# Side-chain swaps in a minibinder against a LysR substrate-binding domain

The target is a LysR substrate-binding domain-containing protein.

Target sequence: MRIPGQQRRLDPDEVGHRAGVFVEAIRDGDMDLAWSMLSKETRGMRMGVWATRNDIDMQHAYRAAYDSGHPMRDSMLSDFRTTVLRNWPLEDLSDLGVAPTNYVDDDHAFAFLPFGMTENATRTVHRRLMSGIILPMLWESGQWQVDLPSWRFMEVEPQG

Starting minibinder: GILYKYKDEEGNRVLAFLLEDSDPEDPVYMVYLIPGDLETGLAPAMFLDEEDLDELKKLETVDEIVAYLEEIHAQ

Modelled complex:
């Protein structure tokens, strides 16, 4: 029986790659792609916040979240994009690196995408203070999805 | 897995992970600072050795941890 950490090394870039595609989709306004990369729980949470903020009937909100042709979908996606970008400097999103994947367990990880590093700058740089995008990730339905309920990885007990 | 975590009353978080490809005789840790108001995270991070992480663990607040990391970064 393989140890989970060994299996993880056979696919070392999948988490970071997915996270990078998500950030680039947000940056470029490809919001149908970005939305599709969210976990089911994250999509429900974002739909609910948008609907509550804008006093939208939940039946219409649900259809906007699941039907790409719904008239209100662009409003929902624009609200999500604006919320995400509120604290992100757009010019820094064009030059992201990928740090080694940080696995919590087989189904949970987080990705770190440092600013100002090329995609080949994955080597450890001792004591260098970095800034970047950190994204919680969930293995869901055969893919690593962005899972924004951030409390999940804080509930896992330290292993050391 | 997570080797260290701390969360203050404002929701600010510090997490540490062992970099699994590091030398067991000289382990390297990735440490993240995650502000409590972040839904989608902009985070400072630093690679630390074991001694650095041991010193960080003695600190009692996120502000102390930030100051420590800024100090050793300058070295």
């Amino acid at each position: 029986m393989r140890i989970p950490g060994q299996q993880r090394r056979l696919d070392p870039d999948e988490v970071g790659h997915r996270a990078g595609v998500f950030v680039e989709a947000i940056r470029d306004g490809d919001m149908d792609l970005a939305w599709s990369m969210l976990s089911k729980e994250t999509r429900g949470m974002r739909m609910g916040v948008w609907a509550t903020r804008n006093d939208i009937d939940m039946q219409h909100a649900y259809r906007a979240a699941y039907d790409s042709g719904h008239p209100m979908r662009d409003s929902m996606l624009s609200d999500f994009r604006t919320t995400v970008l509120r604290n992100w400097p757009l010019e820094d999103l064009s030059d992201l690196g990928v740090a080694p994947t940080n696995y919590v367990d087989d189904d949970h990880a987080f990705a770190f995408l440092p600013f100002g590093m090329t995609e080949n700058a994955t080597r450890t740089v001792h004591r260098r203070l970095m800034s970047g995008i950190i994204l919680p990730m969930l293995w869901e339905s055969g893919q690593w999805q962005v899972d924004l309920p951030s409390w999940r990885f804080m509930e896992v007990e330290p292993q050391g | 897995g997570i080797l260290y975590k701390y969360k203050d009353e404002e929701g600010n978080r510090v997490l540490a992970f062992l970099l699994e490809d590091s030398d067991p005789e000289d382990p390297v840790y990735m440490v993240y600072l995650i502000p409590g108001d972040l839904e989608t995270g902009l985070a400072p991070a630093m690679f630390l050795d074991e001694e650095d992480l041991d010193e960080l663990k003695k600190l009692e607040t996120v502000d102390e941890i930030v100051a420590y990391l800024e100090e050793i970064h300058a070295q």

All structures and binding effects described here are computed predictions, and none has been measured.

## 1. D to Q at position 52

If D to Q at position 52 is tested, it should come out behind the parent sequence, here the starting design. In the binder's first helix, D52 hydrogen-bonds to target H126 and forms a salt bridge with target R127. Glutamine lacks the charge for that bridge, a plausible cause, though the candidate cannot be placed reliably on the target. D52 stays.

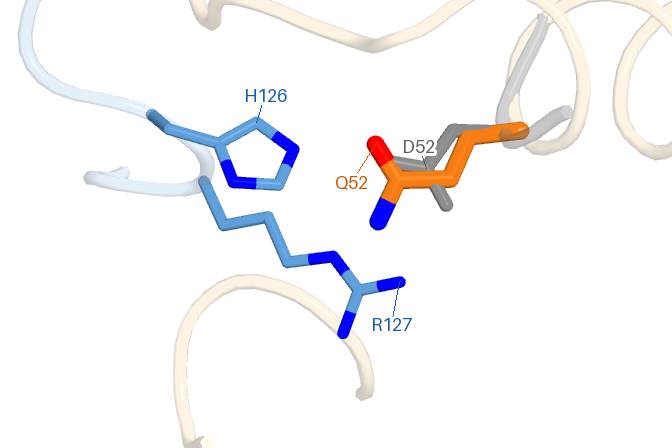
D to Q at position 52, overlaid on the parent's pose, with the old side chain gray, the new one orange and target H126 and R127 blue. Only one of the repeated predictions is pictured each time, with dashes for its possible hydrogen bonds; the discussion ignores those that don't recur across predictions.

## 2. R to F at position 13, L to E at position 19

Introduced together, R to F at position 13 and L to E at position 19 have little effect on predicted binding. Old and new side chains meet the same partners, target M154 at position 13 and target P100 at position 19. The swaps may be neutral or may offset each other, and neither is kept.

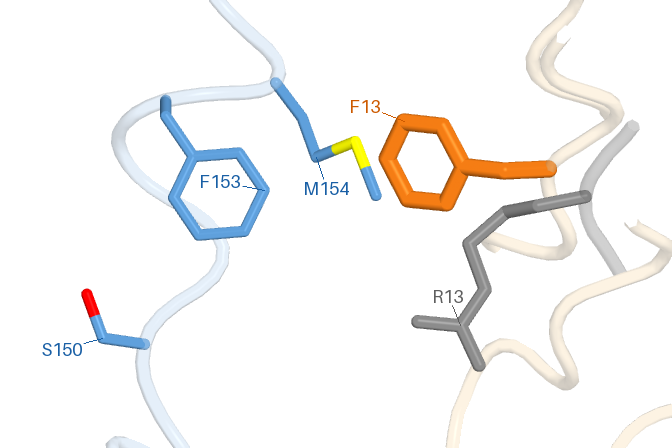
R to F at position 13, beside target F153 and M154.

## 3. L to D at position 19

With L to D at position 19, the modelled interface is likely far better than that of the parent sequence. Aspartate preserves this loop's packing against target P100 and adds a salt bridge to target R123, which binder D21 now also packs against. Pairing an acid with that arginine probably explains the gain. The swap is carried forward.

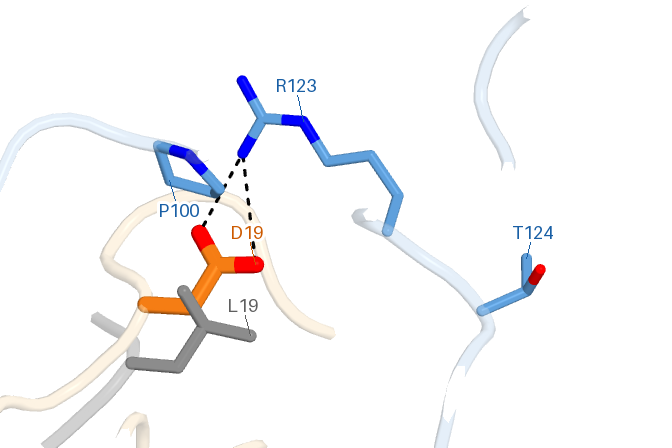
L to D at position 19, with target P100, R123 and T124.

## 4. M to L at position 30

What M to L at position 30 does to predicted binding is weaken it sharply. From the binder's third strand, methionine reaches target P100, whereas leucine only grazes target A99, N102, F112 and M130. The shorter, branched chain seems unable to span the gap, so M30 stays.

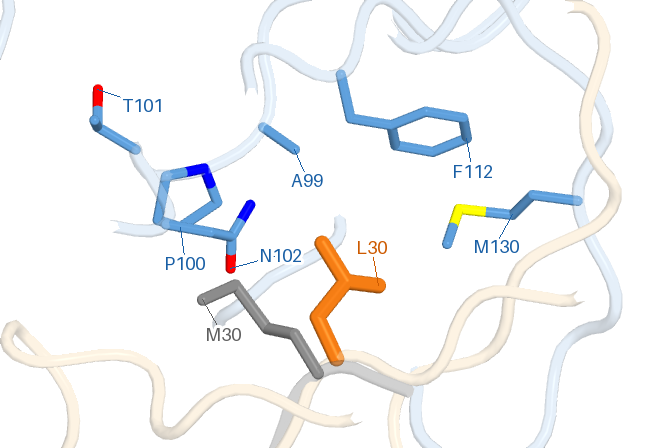
M to L at position 30, among target A99, P100, N102, F112 and M130.

## 5. M to Q at position 46

A candidate with M to Q at position 46 is expected to fall behind the parent sequence. Both side chains lie against target R127, R128 and L129, and glutamine adds a hydrogen bond to the R127 backbone. Elsewhere, binder I2 and K5 each lose a hydrogen bond. The new bond may not repay the cost of taking an amide out of water. The swap is dropped.

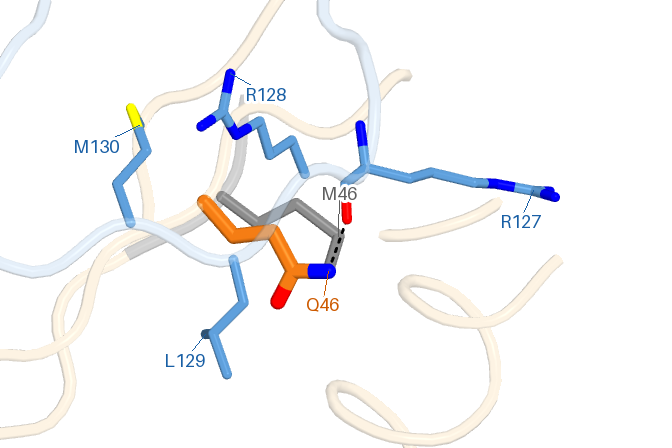
M to Q at position 46, along target R127, R128 and L129.

## 6. M to I at position 46

When introduced into this binder, M to I at position 46 is predicted to impair binding. Isoleucine still meets target R127, R128 and L129, but binder F17 loses target Y103 and V104. Since both a polar and a hydrophobic replacement fare worse, methionine's long, flexible shape may matter, and it is retained.

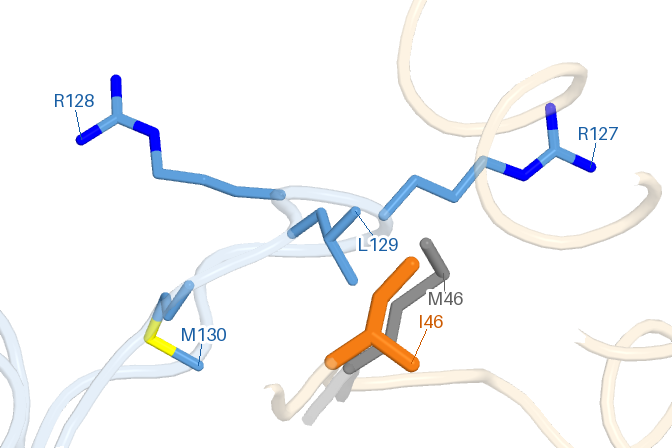
M to I at position 46, along target R127, R128 and L129.

## 7. E to D at position 39

The computed interface with E to D at position 39 is likely on a par with that of the parent sequence. This loop residue trades packing against target L148 for a salt bridge with target R46. The exchange appears roughly even, and E39 remains.

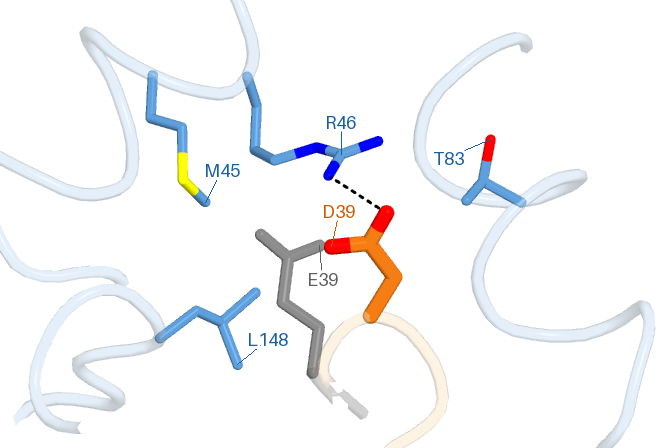
E to D at position 39, near target R46 and L148.

## 8. F to W at position 47, I to W at position 72

The joint effect of F to W at position 47 and I to W at position 72 is to weaken predicted binding. Binder W47 keeps the backbone bond to target R127 and contact with M130, but leaves target P100 for A99 and F112. Binder W72 rests on target R127, which isoleucine only brushed, while binder H73 loses its bond to that residue. Added bulk may disturb the fit, but neither swap can be singled out. Both are dropped.

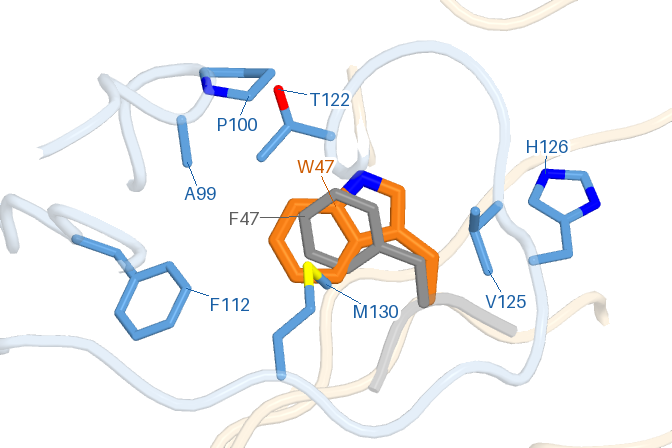
F to W at position 47, among target A99, P100, F112 and M130.

## 9. F to Q at position 17

If tested, F to Q at position 17 is expected to come out far behind the parent sequence. From the binder's second strand, phenylalanine covers target N102, Y103, V104 and F110. Glutamine keeps N102 and hydrogen-bonds to the Y103 backbone, but gives up V104 and F110. A polar bond seems a poor substitute for that hydrophobic packing. F17 stays.

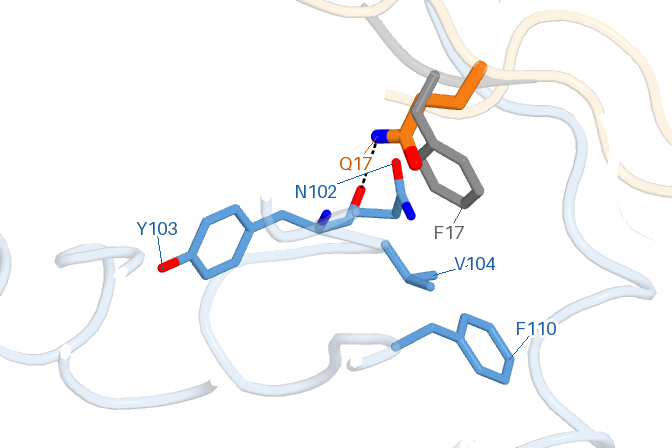
F to Q at position 17, facing target N102, Y103, V104 and F110.

## 10. M to L at position 30, H to S at position 73

Placed in the binder together, M to L at position 30 and H to S at position 73 impair predicted binding. Leucine again loses target P100. Serine forfeits histidine's hydrogen bonds to the backbone of target R127 and L129, along with its packing against R128 and L129. The leucine swap is already very costly alone, so serine's own effect is unresolved. Neither is kept.

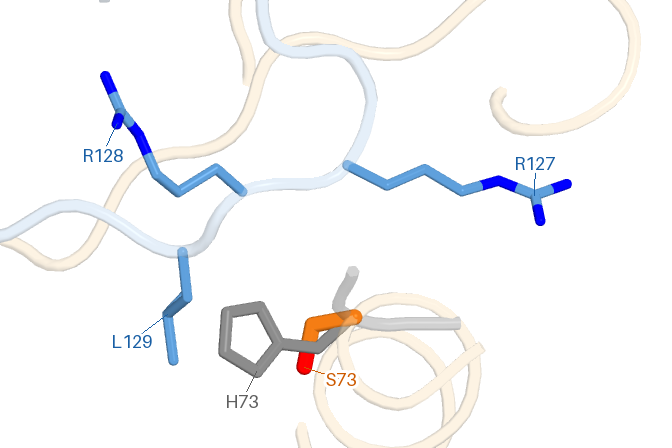
H to S at position 73, beside target R127, R128 and L129.

## 11. D to E at position 19

With D to E at position 19, the modelled interface is likely far worse than that of the parent sequence. Glutamate still touches target P100, but both it and binder D21 lose their salt bridges to target R123. The charge is unchanged, so the extra methylene probably misplaces the carboxylate; glutamate makes no such bridge in candidate 2 either. D19 stays.

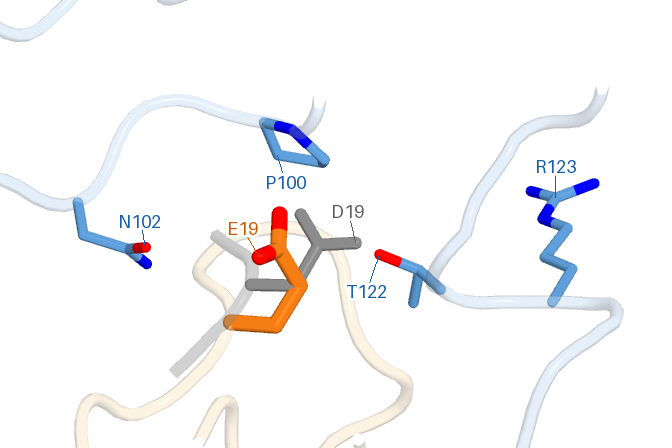
D to E at position 19, with target P100 and R123.

## 12. P to R at position 44

What P to R at position 44 does to predicted binding is strengthen it. Proline scarcely reaches target L129 and M130, while arginine lies against both and against S131. Its long side chain offers more packing surface, and removing proline may also suit the binder's fourth strand, which pairs with the target backbone. The swap joins the parent sequence.

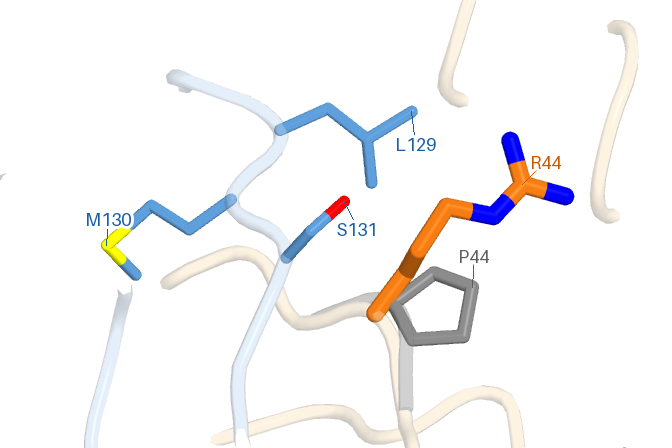
P to R at position 44, beside target L129, M130 and S131.

## 13. K to W at position 5

A candidate with K to W at position 5 is expected to finish about level with the parent sequence. Lysine hydrogen-bonds to the backbone of target E155, whereas tryptophan spreads over target M154, V156, E157 and P158. The broader packing seems only to compensate for the lost bond. K5 remains.

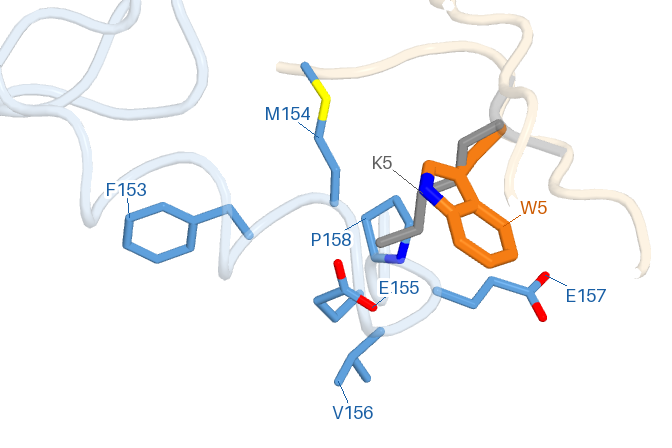
K to W at position 5, along target F153 to P158.

## 14. G to N at position 41, L to I at position 48

When introduced together, G to N at position 41 and L to I at position 48 are predicted to improve binding. Asparagine keeps glycine's backbone bond to target I134, adds a side-chain bond to the same backbone, and packs against target W88 and L135. Position 48 only skims target V125 before and after. The contacts point toward asparagine, but no candidate separates the two swaps. Both are carried forward.

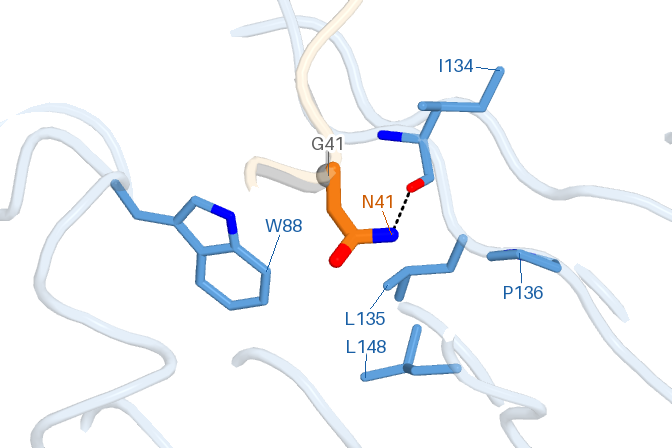
G to N at position 41, with target W88, I134 and L135.

## 15. Y to L at position 32, I to Q at position 72

With Y to L at position 32 and I to Q at position 72, the computed interface likely matches that of the parent sequence. Leucine retains target F112 and I134 but loses tyrosine's hydrogen bond and packing with target N102. Glutamine replaces packing against target R127 with a hydrogen bond. The effects may be small or may cancel, and neither swap is kept.

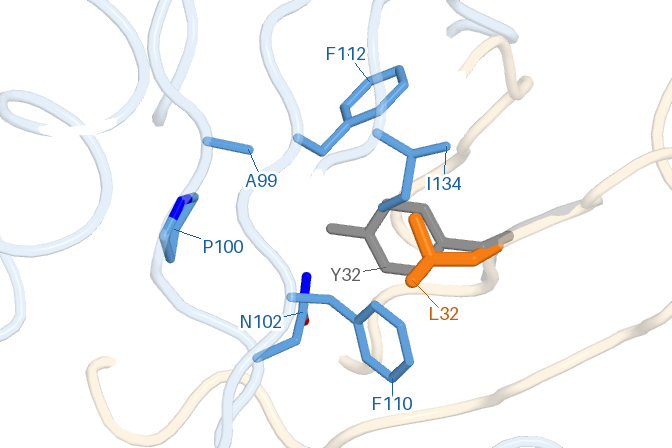
Y to L at position 32, facing target N102, F112 and I134.

## 16. A to M at position 43

The effect of A to M at position 43 is to weaken predicted binding greatly. Methionine keeps alanine's backbone bond to target G132 and contact with I134, and also reaches target F112. However, binder F17 loses target V104, binder N41 loses target L135, and binder A74 loses its backbone bond to target R127. The larger side chain may wedge the surfaces apart. A43 stays.

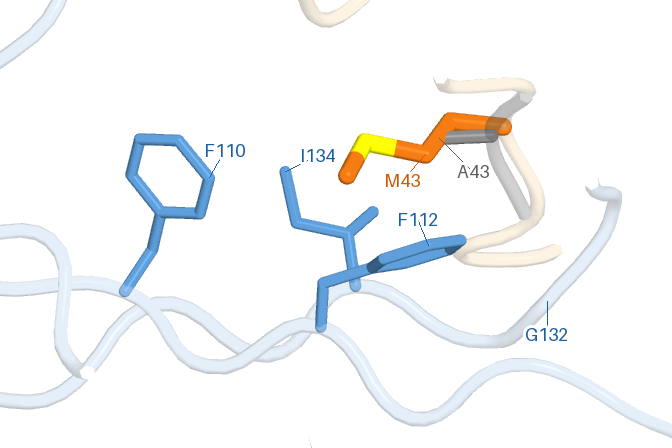
A to M at position 43, among target F110, F112, G132 and I134.

## 17. G to W at position 1, N to F at position 41

If G to W at position 1 and N to F at position 41 are tested together, they are expected to land far behind the parent sequence. In the parent, binder G1 bonds to the backbone of target Y103, and binder N41 to that of target I134. Phenylalanine cannot make asparagine's side-chain bond, but the candidate has no trustworthy pose, so contacts cannot settle the cause. Both swaps are dropped.

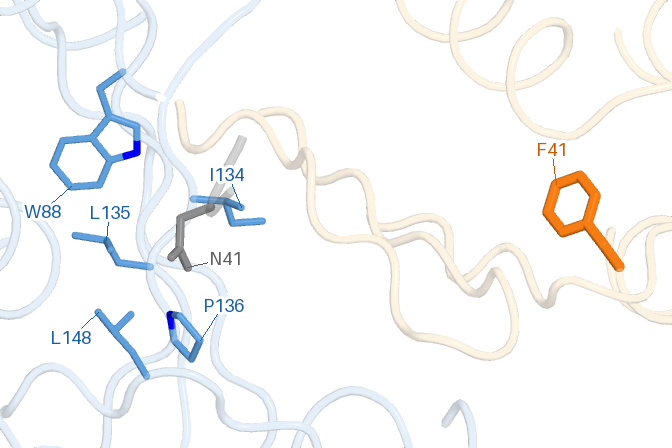
N to F at position 41, overlaid on the parent's pose near target W88, I134 and L135.

## 18. A to G at position 74

Introduced into this binder, A to G at position 74 leaves predicted binding about the same. Both residues bond to target R127 backbone to backbone, which apparently does not require alanine's methyl group. A74 remains.

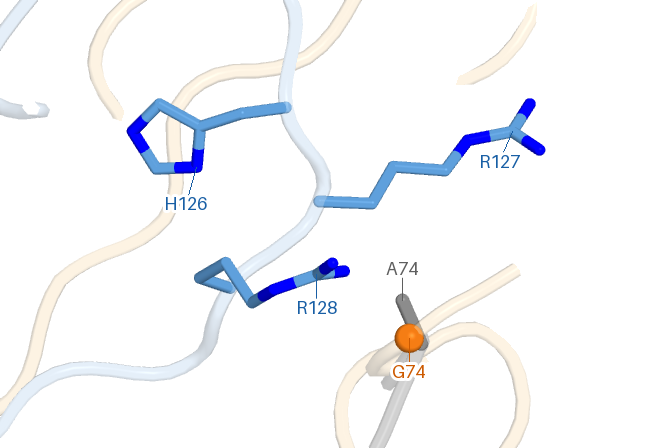
A to G at position 74, near target H126, R127 and R128.

## The resulting design

The best design overall is candidate 14, which is predicted to bind far better than the start. It carries L to D at position 19, G to N at position 41, P to R at position 44 and L to I at position 48.

Final sequence: GILYKYKDEEGNRVLAFLDEDSDPEDPVYMVYLIPGDLETNLARAMFIDEEDLDELKKLETVDEIVAYLEEIHAQ

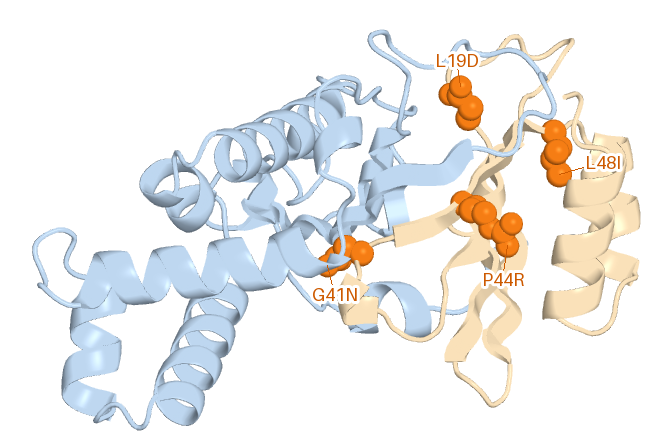
The final complex, with the target pale blue, the binder pale orange and the side chains that differ from the start as orange spheres.

## What this target wants from a binder

The predictions favor a binder whose backbone at positions 41, 43, 45 and 47 pairs with target I134, G132, M130 and R127. Along this stretch they prefer a small alanine at 43, arginine over proline at 44 and a flexible methionine at 46. Asparagine at 41 adds packing and a hydrogen bond, though its benefit is seen only alongside isoleucine at 48.

On the neighboring strands, they favor hydrophobic side chains with enough reach: phenylalanine at 17 for target V104 and F110, and methionine at 30 for target P100. Target R123 and R127 are well matched by aspartates at binder positions 19 and 52, respectively.

Swaps to avoid include added bulk at 43, glutamine at 17, 46 or 52, and the paired aromatic replacements at 47 and 72 or at 1 and 41. Positions 5, 39 and 74 tolerate the alternatives tried. Chemical similarity is no guarantee, however: glutamate for aspartate at 19 and leucine for methionine at 30 both bring large predicted losses.